# Nanobody variants against ribosome-binding factor A

The target is ribosome-binding factor A from Chloroherpeton thalassium.

Target sequence: MSIRTERVAELIQRELSGIFEKELPRSGVLTTIVGVKITPDLSIARVYVSILGSKEMGASVMAHIQKENKHFRKLLSSKIRHQFKRMPSLEFYQDDLFDQAAHINELIRKANEASSPTPKPDDEA

Starting nanobody, numbered sequentially like the target: QVQLQESGGGLVQPGGSLRLSCAASGFTEEPFVESWVRQAPGEGREWVSFIIVNNGNTYYADSVKGRFTIARDNVKNTLYLLMDSLKSDDTAVYYCAKIYLISPSVARTYWGQGTQVTVSS

A model of the two together, with the target as the first chain:
């Protein structure tokens, strides 16, 4: 029972991470799935997403993920449907784990700035 | 085929020390972040410490600063957590977690199975 749900959760996390890599636009934030919890009857997979970077862009990425829920489920189904009697619904949640790791957020922000030329003052106005 | 395996947990008295290890196998790339995360009974997960691999900078939660040391052995491909001055509040399952970049905007997080640390008199 719990072994099956853990194996299914691990599979979903792996495959959905690959789907995110192909489908999510570049945004200046780093998106990662930190865990998946699946209900015992395999009807719902709860996907916990952490987003590193600016909170504004992170909220935008999260809203995009929520809007594209059915599309992500369809793509996931094409890879793993044979594992299920019925494909689970997906629920996406933002995980706060990286709030404790604020230094990672700052380092990502600095790395993005270092890859760009210093803006001229009149361009900033 | 990729695996993270923690070891070194156990039962220890308050004030004691432990060294946790996380051996990585099957990975062909360097991680972006290597970390230890713990989960006490009935609680959410808490970042304990992490290393940014490209510059070697280390970071610690306030609750463990000065007592725990994170270290990496690139030759053995092993991550360590050296824990000193252990307290009952440190009782938890400790997970190795590594973050690998897939693209500039997406990473994959890998977890070990966890190792139990119990601090009790």
């Amino acid at each position: 029972m719990s072994i099956r749900t853990e194996r299914v959760a691990e599979l979903i996390q792996r495959e959905l991470s690959g789907i995110f890599e192909k489908e999510l636009p570049r945004s200046g934030v780093l998106t990662t799935i930190v865990g998946v919890k699946i209900t015992p009857d395999l009807s719902i997979a709860r996907v916990y997403v952490s987003i590193l970077g600016s909170k504004e862009m992170g909220a935008s990425v999260m809203a995009h993920i929520q809007k594209e829920n059915k599309h992500f489920r369809k793509l996931l189904s094409s890879k793993i449907r044979h594992q299920f009697k019925r494909m689970p619904s997906l629920e996406f949640y933002q995980d706060d784990l990286f709030d404790q790791a604020a230094h990672i957020n700052e380092l990502i922000r600095k790395a993005n700035e270092a890859s760009s030329p210093t803006p001229k003052p009149d361009d900033e106005a | 085929q990729v695996q993270l395996q923690e070891s070194g947990g156990g039962l220890v008295q308050p004030g004691g020390s432990l060294r946790l290890s996380c051996a990585a196998s099957g990975f062909t790339e360097e991680p972006f972040v290597e970390s230890w995360v713990r989960q006490a009974p009935g609680e959410g997960r808490e970042w304990v410490s992490f290393i940014i691999v490209n510059n070697g900078n280390t970071y610690y939660a306030d609750s463990v600063k000065g007592r725990f040391t994170i270290a990496r052995d690139n030759v053995k491909n092993t991550l360590y957590l050296l824990m000193d001055s252990l307290k009952s509040d440190d009782t938890a399952v400790y997970y190795c977690a590594k973050i690998y970049l897939i693209s500039p905007s997406v990473a994959r997080t890998y977890w070990g199975q966890g190792t139990q640390v119990t601090v009790s008199s």

All structures and binding outcomes here are computed predictions, not experimental measurements.

## CDR3 beside the target's strand

Binder A107, in CDR3, rests against target L30 and makes backbone hydrogen bonds to T31 and T32. Is the A107E variant predicted to outperform the starting design at binding?

No, it underperforms, and the start remains the working design. The variant cannot be placed reliably on the target. A long, charged side chain probably fits poorly where the two backbones run so close.

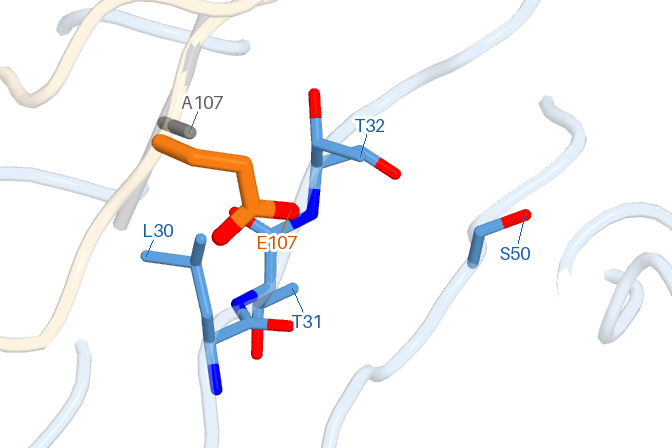
A107E laid onto the earlier pose, with the old side chain gray, the new one orange, and target L30, T31 and T32 blue. In every panel, a dashed line is a polar contact in that particular model; the text counts only contacts that most of the models share.

Binder R108 only grazes target R14, S17 and T32. Does R108T weaken or strengthen predicted binding?

It strengthens it, and the swap is kept. T108 hydrogen-bonds to target Q13 and, through its backbone, to T32. Binder A107 gains packing against target T32, while binder P104 loses target R26. A short polar side chain may suit this spot better than a positive one near target R14.

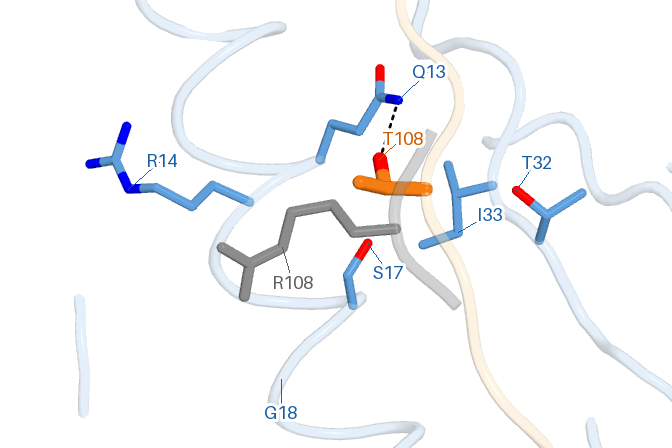
R108T with target Q13, R14, S17 and T32.

## CDR2 and the middle of CDR3

Binder N55, in CDR2, has no lasting contact with the target. How would N55F change the binder's engagement?

It weakens modelled engagement and is dropped. The phenylalanine finds no steady partner either, and binder W47 loses its packing against target Q100. The contacts at position 55 do not explain the result.

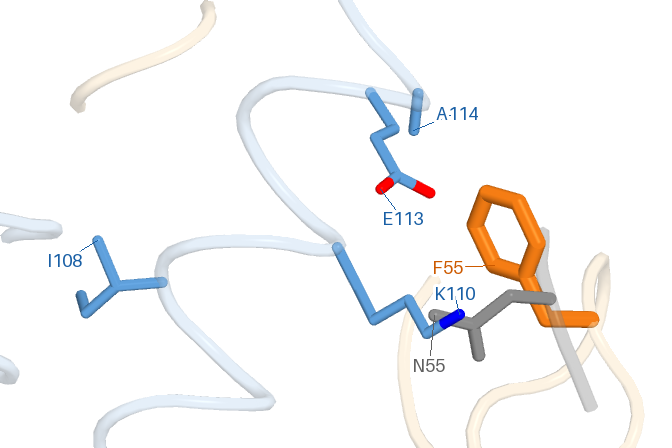
N55F with target I108, K110, E113 and A114.

In CDR3, binder S105 pairs its backbone with that of target T31, and binder V106 sits against F20 and E21 on a target helix. What does S105W/V106N do to the interaction?

It greatly loosens the predicted interaction, so neither swap is kept. No dependable bound arrangement emerges. Polar asparagine may be a poor partner for target F20, but the bulky tryptophan could also contribute.

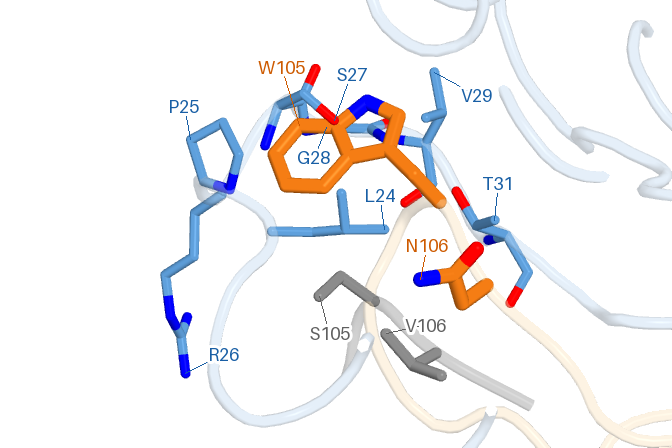
S105W/V106N laid onto the earlier pose, near target R26, S27, V29 and T31.

The next step changes only binder V106, the neighbor of target F20 and E21. Is the V106R variant expected to outperform the working design at binding?

No, it underperforms by a wide margin, and valine stays. The variant's position on the target is uncertain. Although arginine could in principle pair with target E21, compact nonpolar packing seems to matter more here.

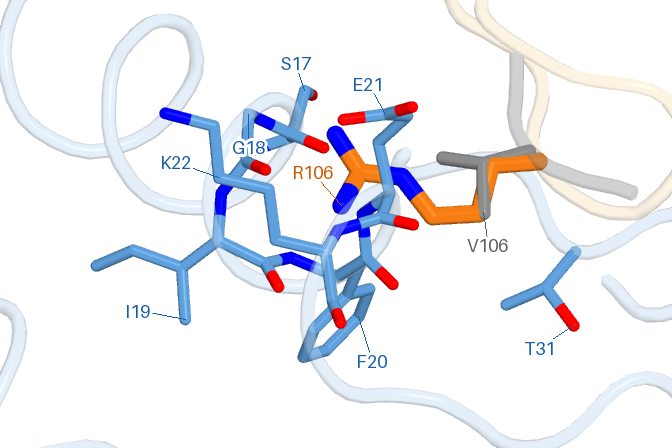
V106R laid onto the earlier pose, near target S17, F20 and E21.

Binder N55 still lacks a steady partner, while binder A107 touches target L30 and T32 and bonds through its backbone to T31 and T32. Does N55Y/A107Q weaken or strengthen binding?

It sharply weakens predicted binding, and both swaps are set aside. The complex cannot be modelled with confidence. Glutamine may crowd the target's strand, as suspected for glutamate, though this step cannot separate its effect from the tyrosine's.

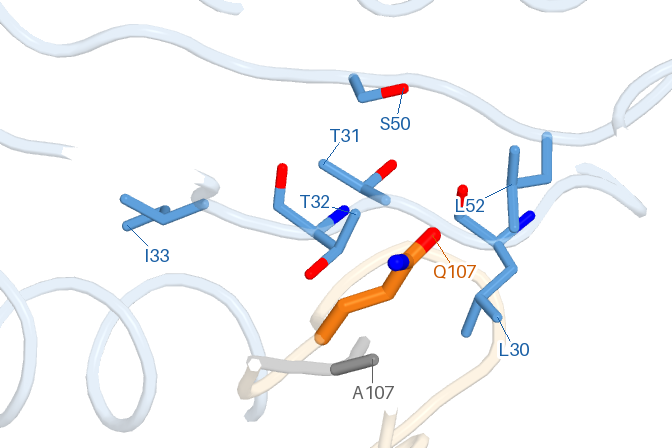
A107Q laid onto the earlier pose, near target L30, T31, T32 and I33.

Binder V106 lies against target F20 and E21, between two residues that hydrogen-bond to the target's strand. How would V106P change engagement?

It is predicted to weaken engagement greatly, so the working design stands. No trustworthy placement is found. Proline is nonpolar, but it restricts the backbone and lacks an amide hydrogen, which could disturb the pairing on either side.

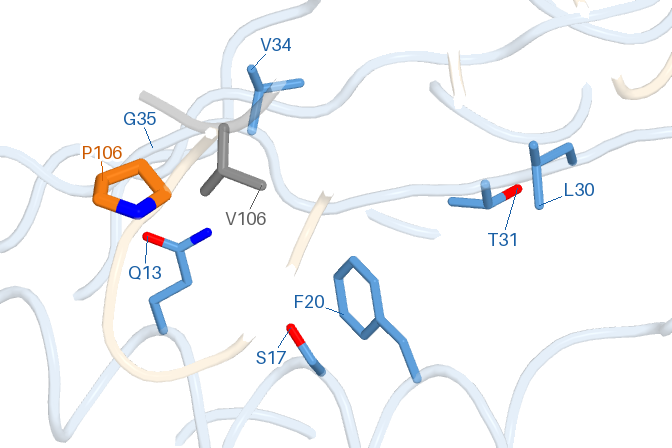
V106P with target Q13, S17, F20 and T31.

Binder S103 leans on target E21. What does S103A do to the interaction?

It loosens the computed interaction, and serine is retained. Alanine still touches target E21, so the contacts offer no clear cause. The serine hydroxyl might help hold the loop's shape.

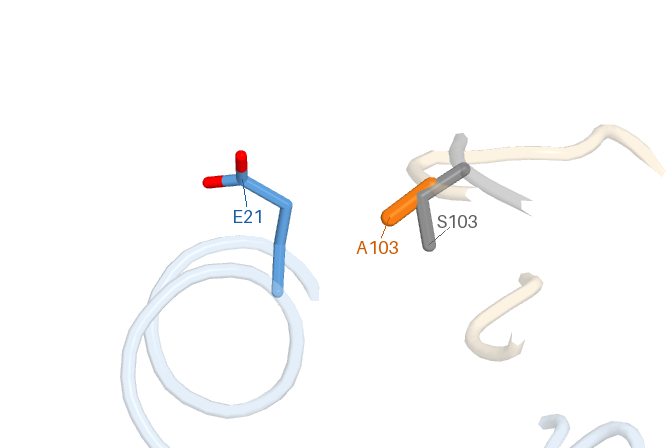
S103A with target E21.

## The paired backbones and their nonpolar neighbors

Binder S105 and A107 both pair with the backbone of target T31, and the alanine also contacts target L30 and T32. Does the S105T/A107G variant outperform the working design in predicted binding?

Yes, it does, and both swaps carry forward. T105 keeps the bond to target T31. G107 gives up alanine's packing and its bond to target T32, but pairs with the backbones of both T31 and I33. The chains may align better, although neither swap can be credited alone.

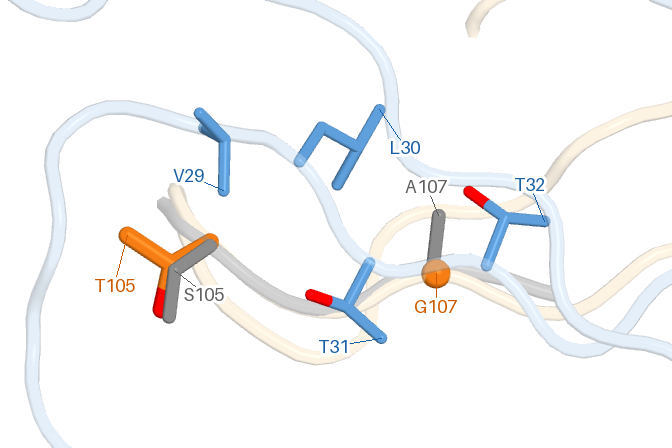
S105T/A107G with target V29, L30, T31 and T32.

Binder I99 meets target F98, while binder T109 hydrogen-bonds to target Q13 and I33 and touches V34. Does I99K/T109Q weaken or strengthen binding?

It weakens modelled binding severely, and the pair is discarded. No reliable complex is obtained. Placing lysine's charge against target F98 is a plausible cost, but the glutamine may share the blame.

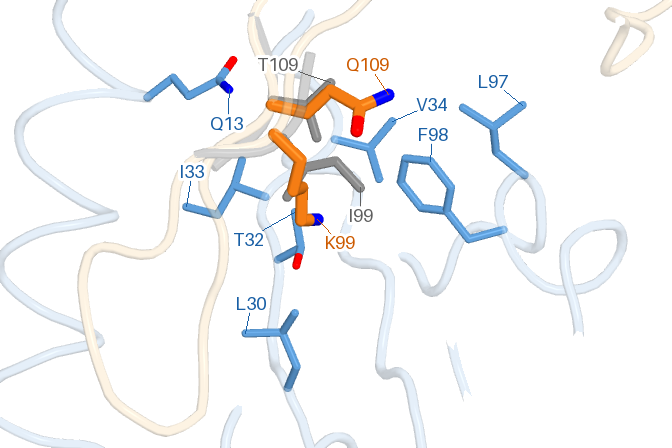
I99K/T109Q laid onto the earlier pose, near target Q13, I33, V34 and F98.

Binder V106 contacts target F20 and E21, and binder T108 now hydrogen-bonds to Q13 and S17 on the same target helix. How would V106Y/T108W change engagement?

Predicted engagement becomes far weaker, and neither swap is adopted. Where the variant would sit is unclear. Two large aromatic rings probably overfill the space beside the helix, though their separate effects are unknown.

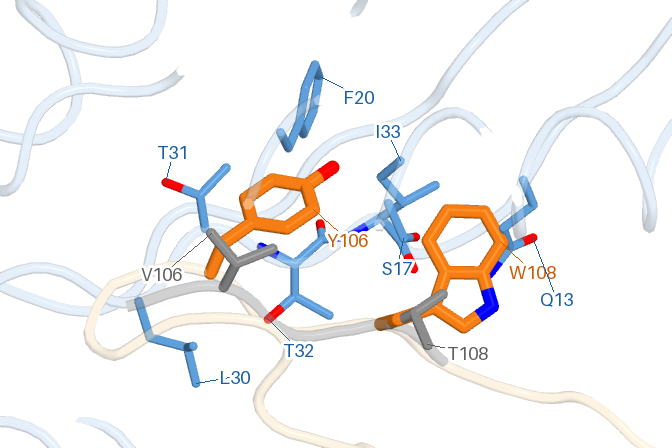
V106Y/T108W laid onto the earlier pose, near target Q13, S17, F20 and I33.

Binder L101 rests on target L30, and binder G107 pairs with the backbones of target T31 and I33. What does L101V/G107L do to the interaction?

It is expected to loosen the interaction greatly, so the working design is unchanged. No convincing bound structure results. Crowding by leucine would fit the results with glutamate and glutamine at 107, but shortening residue 101 may also cost packing.

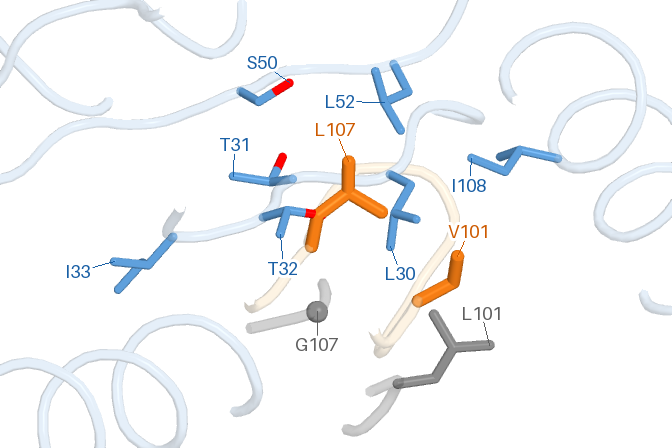
L101V/G107L laid onto the earlier pose, near target L30, T31, T32 and I33.

Binder T105 holds target T31 through a backbone hydrogen bond. Is the T105L variant predicted to outperform the working design at binding?

No, they perform alike, and threonine stays. Leucine preserves the bond and adds packing against target R26, while binder F32 loses contact with target I108. These changes may offset each other, or the backbone may simply matter most here.

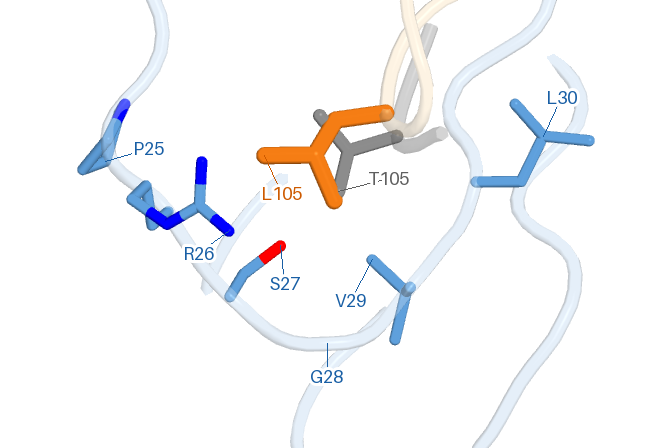
T105L with target P25, R26, S27 and V29.

Binder T109 touches target V34, bonds through its backbone to Q13 and I33, and offers its hydroxyl to the backbone of I33. Does T109M weaken or strengthen binding?

It strengthens predicted binding and joins the working design. Methionine gives up the hydroxyl bond but keeps the other contacts and reaches target L97, suggesting that nonpolar reach is worth more. Elsewhere, binder F50 gains target I108, and binder I52 and N54 gain target A111. Binder V37 and W47 lose their contacts with target L97 and A101, respectively.

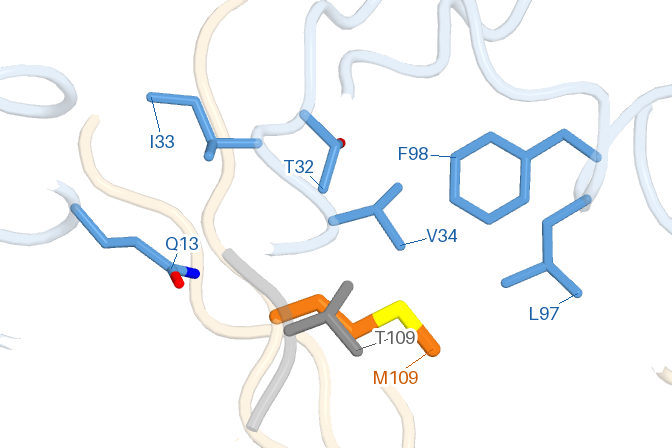
T109M with target Q13, I33, V34 and L97.

Binder G107 meets target T31 and I33 through backbone bonds alone. How would G107A change engagement?

It leaves computed engagement about the same, so glycine remains. Alanine keeps both bonds and adds packing against target L30 and T32. Binder V2 picks up target E10, while binder N54 loses its bond to target A111. In this setting, pairing with target I33 does not appear to require glycine.

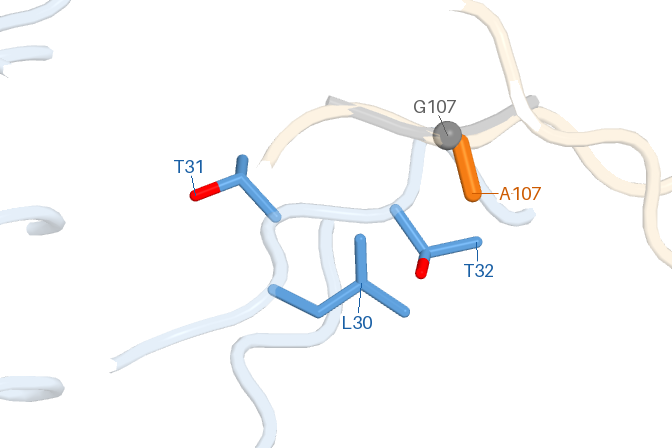
G107A with target L30, T31 and T32.

## The whole interface

The best design overall carries S105T/A107G/R108T/T109M. It is predicted to bind far better than the start, with moderate confidence in the modelled interface.

Final sequence: QVQLQESGGGLVQPGGSLRLSCAASGFTEEPFVESWVRQAPGEGREWVSFIIVNNGNTYYADSVKGRFTIARDNVKNTLYLLMDSLKSDDTAVYYCAKIYLISPTVGTMYWGQGTQVTVSS

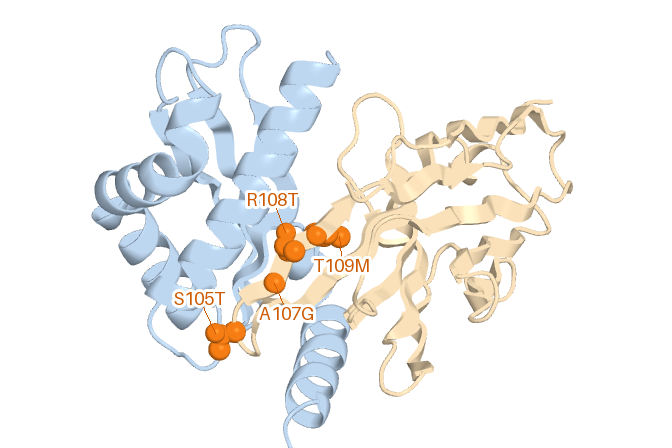
The final complex, with the target pale blue, the binder pale orange, and side chains that differ from the start as orange spheres.

The predictions favor a CDR3 whose backbone pairs with target T31 and I33 through binder positions 105, 107 and 109. Position 105 accepts threonine or leucine, whereas 107 does best with glycine or alanine. Valine is preferred at 106 against target F20 and E21, threonine at 108 near target Q13, and methionine at 109 against target V34 and L97.

Around this core, the model places binder I99 on target F98 and binder L101 on target L30. Binder F32, W47, F50, I52 and Y59 cover the target's helical surface around I104, L107 and I108, and binder R45 forms a salt bridge with target D95. None of these binder positions is varied alone, so their preferences are less certain.

The predictions argue against long side chains at binder position 107, arginine or proline at 106, alanine at 103 and phenylalanine at 55. Lysine at 99, tryptophan at 108, and asparagine or tyrosine at 106 also look unfavorable, though only on the evidence of paired swaps.